The starting design is a 64-residue minibinder that lays its third strand along a strand of a bacterial MBL fold metallo-hydrolase and rests its first helix against the neighbouring surface.

Target sequence: MTSLENVRVFTQSAIRIQSKDGVVIYLDPFSLTDAEAAHDADYVFITHAHFDHFSPEDIARVAGDHTELVAPASMGAEVARVADEIGATAVHLLQAGGRLELSGVAVEAAPAYNVEPERLEMHPQANGWLGYALTVDGVRYYAAGDTDQNPDNEQVACDVALVPIGGTYTCDPHQAAAFVNALHPKVVVPIHYGSIVGVPENFDEFAAEVAPGIEVVRKVER

Starting binder sequence: MKRRDYKKEVLGQTISVTAIEDDDGKIIYMLAKIGTKRLSELSDEEIDEVANELQKLVNEVLNR

Computed backbone of the complex, before any changes:
């Protein structure tokens, strides 16, 4: 569990998870290199519409022959255009509290929205944007999306939490640590820092405030 | 679980939404589809129209 060898975090919130049976999941593929353009996705999850999470170009670079898309219901138009471009036959649309059983992946959608006054407009609750709790091989991964801690997401059950720590438009390291301490996962992987927002040192500030008993694992490659 | 299917014709494309509901009628998820092969015959503006009509259908299904 603590090795997370099956999990990659490229940059921002671009996450790849692979199951023991070879099911390949991407979340928010963005700014991938040519070496990372593997065309191997079984599933691509999109948390919201911002450019660093919804990148049609990068979705196409990971899409294979049978890739399925999962996205917020509010993004039906945008995701349907991408589905056409990659030859996907269907798109799964969710609202907060939605559930979906995919082959090798159990999906639960949590709301992703800001509550801090200075950034309410960046991730408004009304947009219906999401984080995802994905159960793969009995491990529950919660990718929070771009969100503050809020009454709707602070109780999400998870074994591994992937939470933004970059500040500005999402939790800063202090706020992210409070959120993670409320979630109380076994492991946390900080994301969404050191590239567009925040600096690499955000990791150290975050890790210093995470409660004992939660393992903090650095996975961000860029 | 219940399945409800909604379809509409737009510019020669069949757009569809399938709502999967729990026993209380709450939508658990939706399956959305645009006919992929026929979109290659449309202009960018026409594709925008089809995609926007899909979003309208999704919103109508959610508001039932």
């Amino acid at each position: 569990m603590t090795s997370l060898e099956n999990v990659r975090v490229f940059t921002q919130s671009a996450i790849r998870i692979q199951s023991k049976d070879g099911v390949v999941i991407y979340l928010d593929p963005f700014s991938l290199t040519d070496a990372e353009a593997a065309h191997d996705a079984d599933y691509v999850f999109i948390t919201h519409a911002h450019f660093d999470h919804f990148s049609p170009e990068d979705i196409a670079r990971v899409a294979g022959d049978h890739t399925e898309l999962v996205a917020p219901a509010s993004m039906g138009a945008e995701v349907a255009r991408v589905a056409d471009e990659i030859g996907a036959t269907a798109v799964h649309l969710l609202q907060a509290g939605g559930r979906l059983e995919l082959s090798g992946v159990a999906v639960e959608a949590a709301p992703a929205y800001n509550v801090e006054p200075e950034r309410l407009e960046m991730h408004p609750q009304a947009n219906g944007w999401l984080g995802y709790a994905l159960t793969v091989d009995g491990v529950r991964y919660y990718a929070a999306g771009d969100t503050d801690q809020n009454p709707d997401n602070e109780q999400v059950a998870c074994d591994v939490a992937l939470v933004p720590i970059g500040g500005t438009y999402t939790c800063d390291p202090h706020q992210a640590a409070a959120f993670v301490n409320a979630l109380h996962p076994k492991v946390v992987v900080p994301i969404h820092y050191g590239s567009i927002v925040g600096v690499p040192e955000n990791f150290d500030e975050f890790a210093a405030e995470v409660a004992p008993g939660i393992e903090v694992v650095r996975k961000v490659e860029r | 679980m219940k399945r409800r299917d909604y379809k509409k014709e737009v510019l020669g494309q069949t757009i569809s939404v399938t709502a999967i509901e729990d026993d209380d009628g709450k939508i658990i998820y939706m399956l959305a589809k645009i006919g992929t092969k026929r979109l290659s015959e449309l202009s960018d503006e026409e594709i925008d129209e089809v995609a926007n009509e899909l979003q309208k259908l999704v919103n109508e299904v959610l508001n039932r």

All structures and binding effects here are model predictions, and experiments might show otherwise.

The binder's Ile28, Met30 and Ala32 form backbone hydrogen bonds with the target's Arg99, Leu93 and Val91, respectively. On the binder's helix, Gln55 bonds to the target's backbone and Asp48 forms a salt bridge with target Arg81. Every edit is made to the binder, always on the current lead, the best design so far.

The first mutant changes leucine 31 to tyrosine and aspartate 48 to glutamate. Leu31 lies against target Ala90 and His92, while Asp48 supplies the salt bridge. Predicted affinity falls sharply, and no reliable bound structure emerges. Either larger side chain could be responsible.

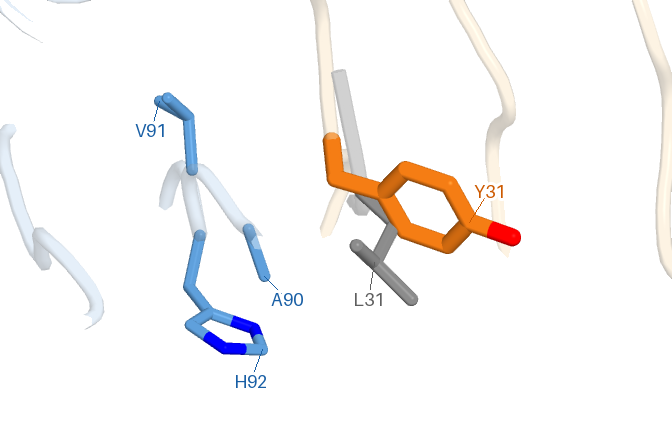
Leucine 31 to tyrosine near target Ala90, Val91 and His92, with the old side chain gray, the new one orange and target residues blue. Throughout, dashed lines are the polar contacts of just the one model drawn; the text goes by what most predictions agree on, which may be fewer bonds.

Isoleucine 28 to leucine alters a strand residue that both bonds to target Arg99 and leans on it. This mutant scores above the starting design and becomes the current lead. Leu28 keeps the backbone bond but gives up the packing, and binder Lys26 gains a hydrogen bond to the backbone of target Gly97. Moving the side chain's branch outward may let the strand settle more comfortably.

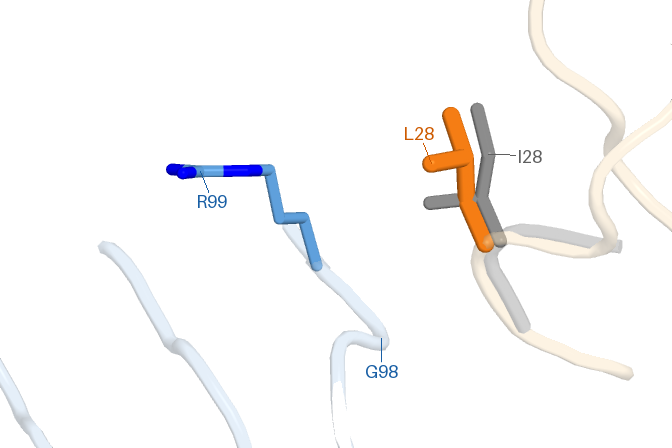
Isoleucine 28 to leucine beside target Gly98 and Arg99.

Further along the strand, lysine 33 to valine is paired with isoleucine 34 to aspartate. Lys33 only grazes target Thr89, whereas Ile34 rests on target Ala80. The mutant is expected to be a far weaker binder, and its placement is uncertain. Putting a charge against alanine's methyl group is a plausible cost, though neither edit is tested alone.

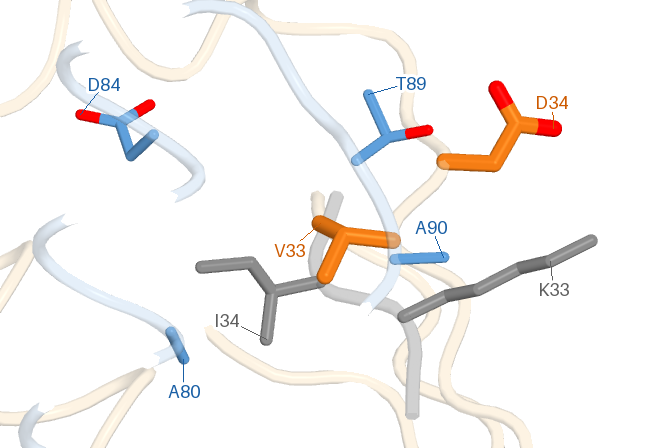
Lysine 33 to valine and isoleucine 34 to aspartate, overlaid on the lead's pose near target Ala80, Asp84, Thr89 and Ala90.

Isoleucine 47 to valine trims a helix residue that touches target Arg81. Predicted affinity is about the same, and the lead is retained. Valine still reaches Arg81, suggesting that the extra carbon adds little.

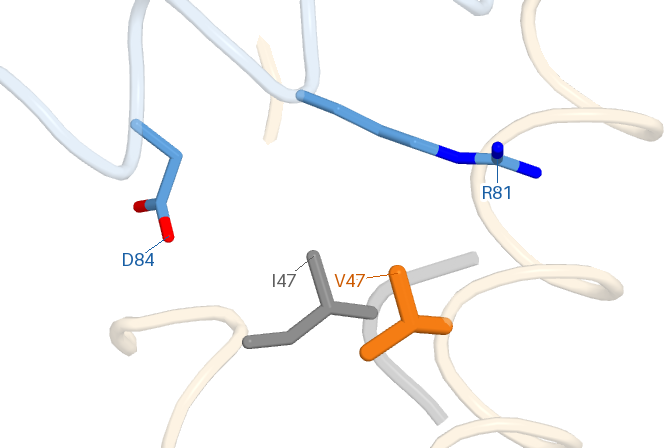
Isoleucine 47 to valine with target Arg81 and Asp84.

Leucine 28 to asparagine puts a polar side chain where the backbone pairs with target Arg99. The mutant scores level with the lead and is not adopted. Asn28 pairs with target Gln95 instead and also touches Gly97 and Gly98. The binder loses its Lys26 bond, while its Tyr29 and Ser40 gain bonds to target His92 and Asp84, respectively. The gains and losses appear to cancel.

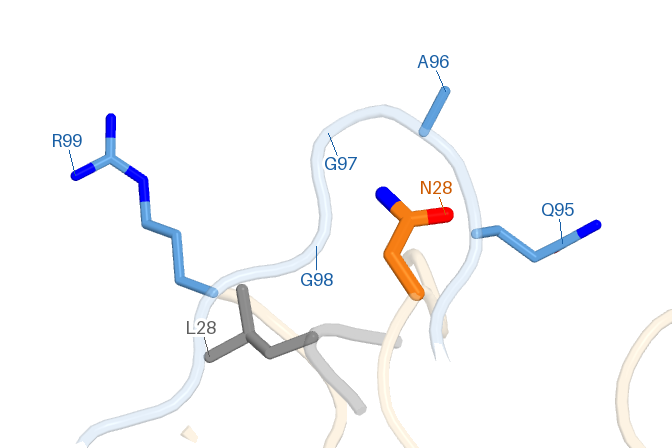
Leucine 28 to asparagine among target Gln95, Gly97, Gly98 and Arg99.

Tyrosine 29 to isoleucine replaces a ring that lies on target Leu94 and Leu100. The edit is expected to hurt binding badly. Ile29 touches target Leu94, Gly98 and Arg99, but the hydrogen bonds from binder Lys26 and Leu28 disappear. The cost may lie in disturbed pairing at this end of the strand.

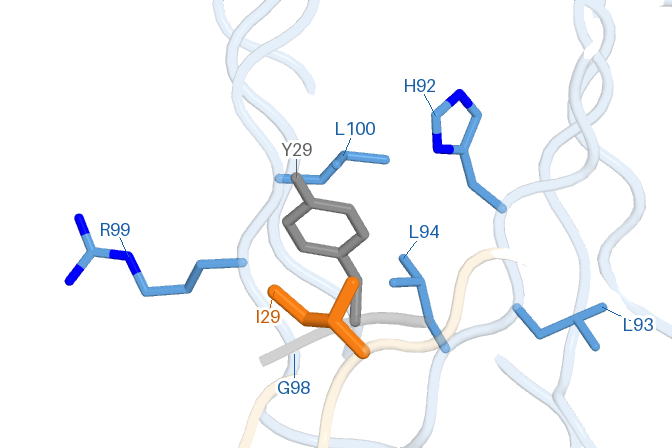
Tyrosine 29 to isoleucine with target Leu94, Gly98, Arg99 and Leu100.

Tyrosine 29 to glutamine offers the same two target leucines a flexible, polar neighbour. This mutant scores far below the lead. Gln29 retains only Leu94, and the same two bonds vanish, again suggesting an effect that spreads beyond the edited side chain.

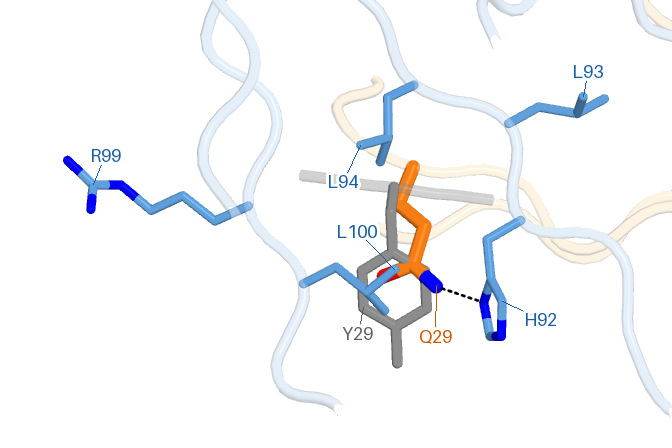
Tyrosine 29 to glutamine near target Leu94, Arg99 and Leu100.

Alanine 32 to glutamate enlarges a strand residue that bonds to target Val91 and touches Leu93. The edit is predicted to diminish binding greatly, leaving no dependable model of the complex. As this lead sits, a long, charged side chain may be hard to accommodate.

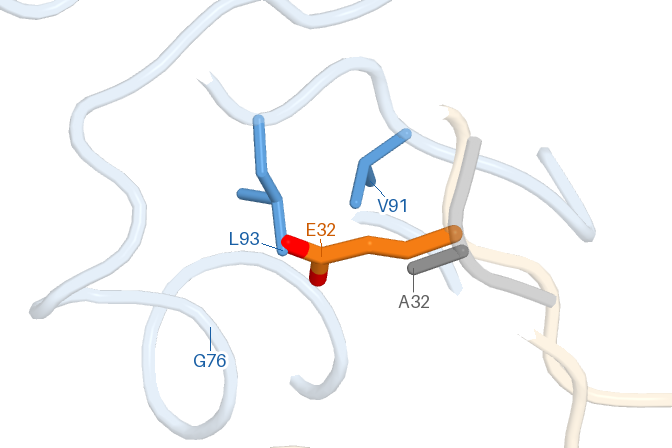
Alanine 32 to glutamate, overlaid on the lead's pose near target Gly76, Val91 and Leu93.

Alanine 32 to serine revisits that site, together with glutamine 55 to lysine. Gln55 hydrogen-bonds to the backbone of target Ala73, Gly76 and Ala77, where a loop enters a helix. Predicted affinity falls steeply, and the binder cannot be placed reliably. Lysine cannot both donate and accept hydrogen bonds as glutamine's amide does, which may matter, although serine could share the blame.

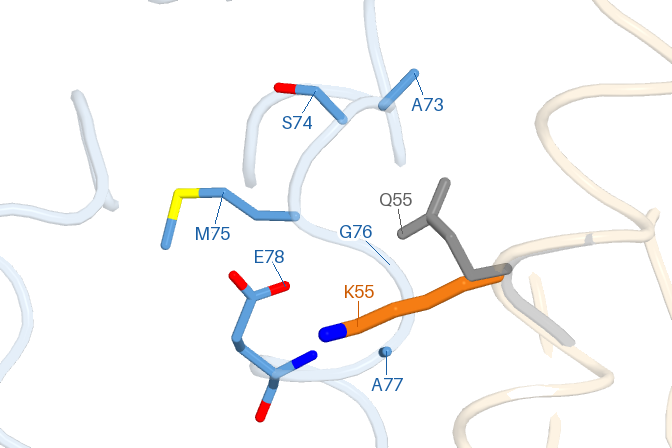
Glutamine 55 to lysine, overlaid on the lead's pose near target Ala73, Gly76 and Ala77.

Leucine 31 to methionine and leucine 62 to asparagine alter a strand contact with target His92 and a helix contact with target Gln95. The pair is expected to hurt considerably. Without a trustworthy structure, lost leucine packing at either site is only a possible explanation.

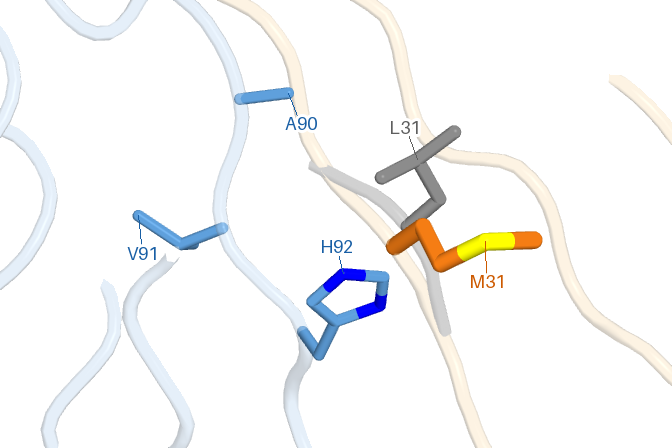
Leucine 31 to methionine, overlaid on the lead's pose near target Ala90, Val91 and His92.

Glutamine 55 to phenylalanine exchanges the amide nestled against target Gly76 and Ala77 for an aromatic ring. The mutant scores far below the lead and has no well-defined binding position. The ring cannot make the amide's hydrogen bonds, so it probably leaves target backbone groups without partners.

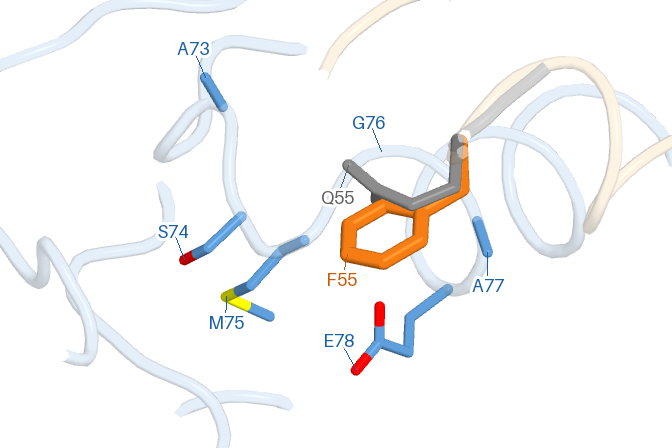
Glutamine 55 to phenylalanine, overlaid on the lead's pose near target Ala73, Gly76 and Ala77.

Glutamine 55 to histidine presents a polar ring to that same stretch of backbone. A much weaker binder is expected, again with uncertain placement. Histidine can form hydrogen bonds, so the site seems to depend on glutamine's reach and geometry as well as its polarity.

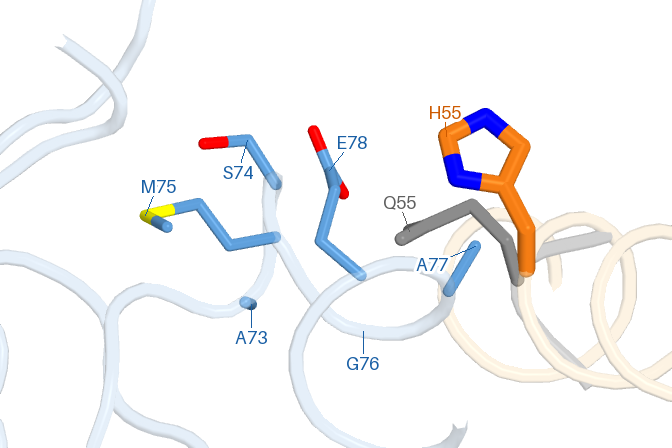
Glutamine 55 to histidine, overlaid on the lead's pose near target Ala73, Gly76 and Ala77.

Tyrosine 29 to serine is combined with alanine 51 to leucine. Tyr29 covers target Leu94 and Leu100, and Ala51, on the helix, touches target Ala77. Predicted affinity rises, and this mutant becomes the current lead, carrying both edits alongside Leu28. Ser29 only brushes the target, while Leu51 spans Ala77 and Arg81. Binder Arg38 gains a salt bridge with target Asp84, though the binder loses its Lys26 bond, Ile47 packing and Asp48 salt bridge. Fuller hydrophobic packing under the helix may outweigh these losses, and Leu28 keeps the backbone bond it lost with Ile29 and Gln29. Neither edit can be credited alone.

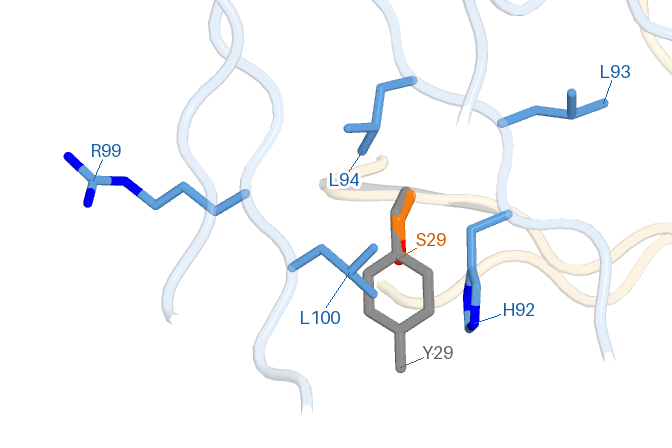
Tyrosine 29 to serine with target Leu93, Leu94, Arg99 and Leu100.

Methionine 30 to phenylalanine comes with arginine 38 to glutamate. Met30 bonds to and lies against target Leu93, while Arg38 reaches from a loop to target Asp84. Together the edits are predicted to diminish binding severely, and no credible complex results. The ring may crowd the paired strands, the glutamate may repel Asp84, or both.

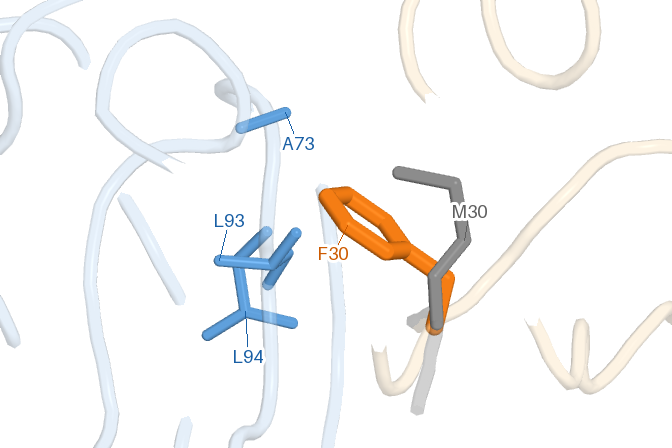
Methionine 30 to phenylalanine, overlaid on the lead's pose near target Ala73, Leu93 and Leu94.

Leucine 51 to valine shortens the side chain lying across target Ala77 and Arg81. Predicted affinity holds roughly steady, so the lead keeps leucine. Val51 touches both partners, and binder Ile47 and Asp48 regain their contacts with Arg81. Meanwhile the Arg38 salt bridge is lost, and binder Leu31 shifts from target His92 to Ala90. The two arrangements seem to be comparable alternatives.

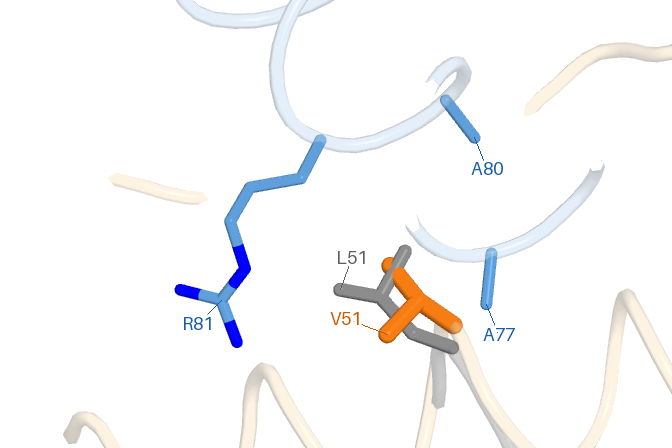
Leucine 51 to valine with target Ala77, Ala80 and Arg81.

Alanine 32 to glutamate is now paired with isoleucine 47 to leucine. In this lead, Ala32 bonds to and touches target Val91, and Ile47 scarcely reaches target Arg81. The mutant scores about even with the lead and is not carried forward. Glu32 keeps the Val91 bond, fits against target Gly76, Ala80, Val91 and Leu93, and bonds to the Ala80 backbone. These gains may offset the bonds that binder Arg38 and Leu39 lose with target Asp84. The same glutamate is very costly in the earlier lead, so its effect appears to depend on the surrounding residues.

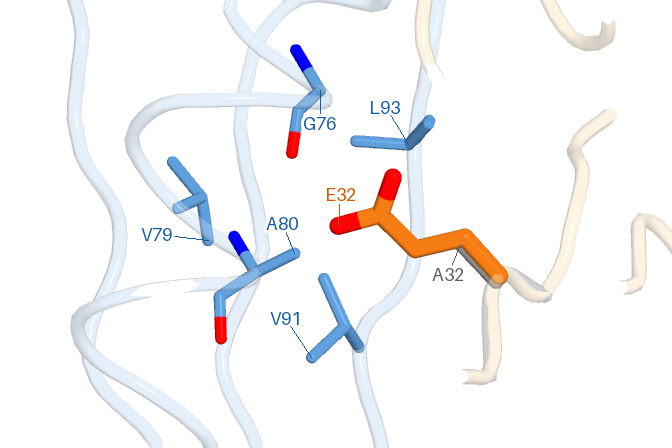
Alanine 32 to glutamate among target Gly76, Ala80, Val91 and Leu93.

Glutamine 55 to glutamate and valine 58 to glutamate add two acids to the helix. Gln55 bonds to the target's backbone, and Val58 sits against target Ala73 and Leu93. Predicted affinity falls a long way, with no reliable bound structure. Likely costs are the loss of the amide's hydrogen-bond donor and a charge on a hydrophobic patch, but their shares are unknown.

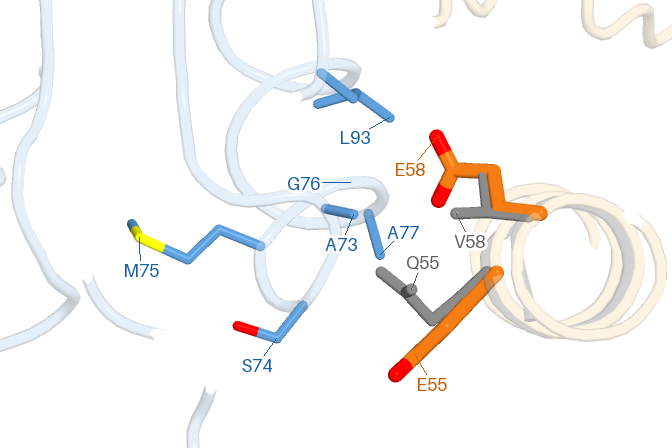
Glutamine 55 to glutamate and valine 58 to glutamate, overlaid on the lead's pose near target Ala73, Gly76, Ala77 and Leu93.

The best design overall carries isoleucine 28 to leucine, tyrosine 29 to serine and alanine 51 to leucine. Its interface is confidently modelled, and it is expected to be a far stronger binder than the starting design.

Final binder sequence: MKRRDYKKEVLGQTISVTAIEDDDGKILSMLAKIGTKRLSELSDEEIDEVLNELQKLVNEVLNR

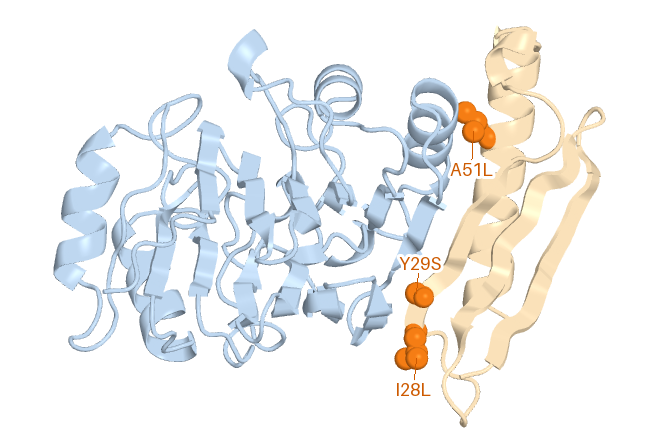
The whole final complex, with the target pale blue, the binder pale orange and side chains that differ from the start as orange spheres.

Against this target, the predictions favor a binder strand whose positions 28, 30 and 32 pair with the backbone of target Arg99, Leu93 and Val91, supported by the binder's hydrophobic Met30, Leu31 and Ile34. Position 28 accepts leucine or, with shifted pairing, asparagine. Position 29 can do without its ring when serine is accompanied by Leu51, and alanine is the most dependable choice at 32.

On the binder's helix, they favor glutamine at 55 to meet the target's backbone, leucine or valine at 51 over target Ala77 and Arg81, and retention of the nonpolar Val58 and Leu62. A salt bridge can run from binder Arg38 to target Asp84 or from binder Asp48 to target Arg81. The clearest things to avoid are phenylalanine or histidine at 55 and edits at 29 that undo the neighbouring backbone bond. Acids at 34, 38, 55 or 58 and aromatic rings at 30 or 31 are also suspect, although that evidence comes only from paired edits.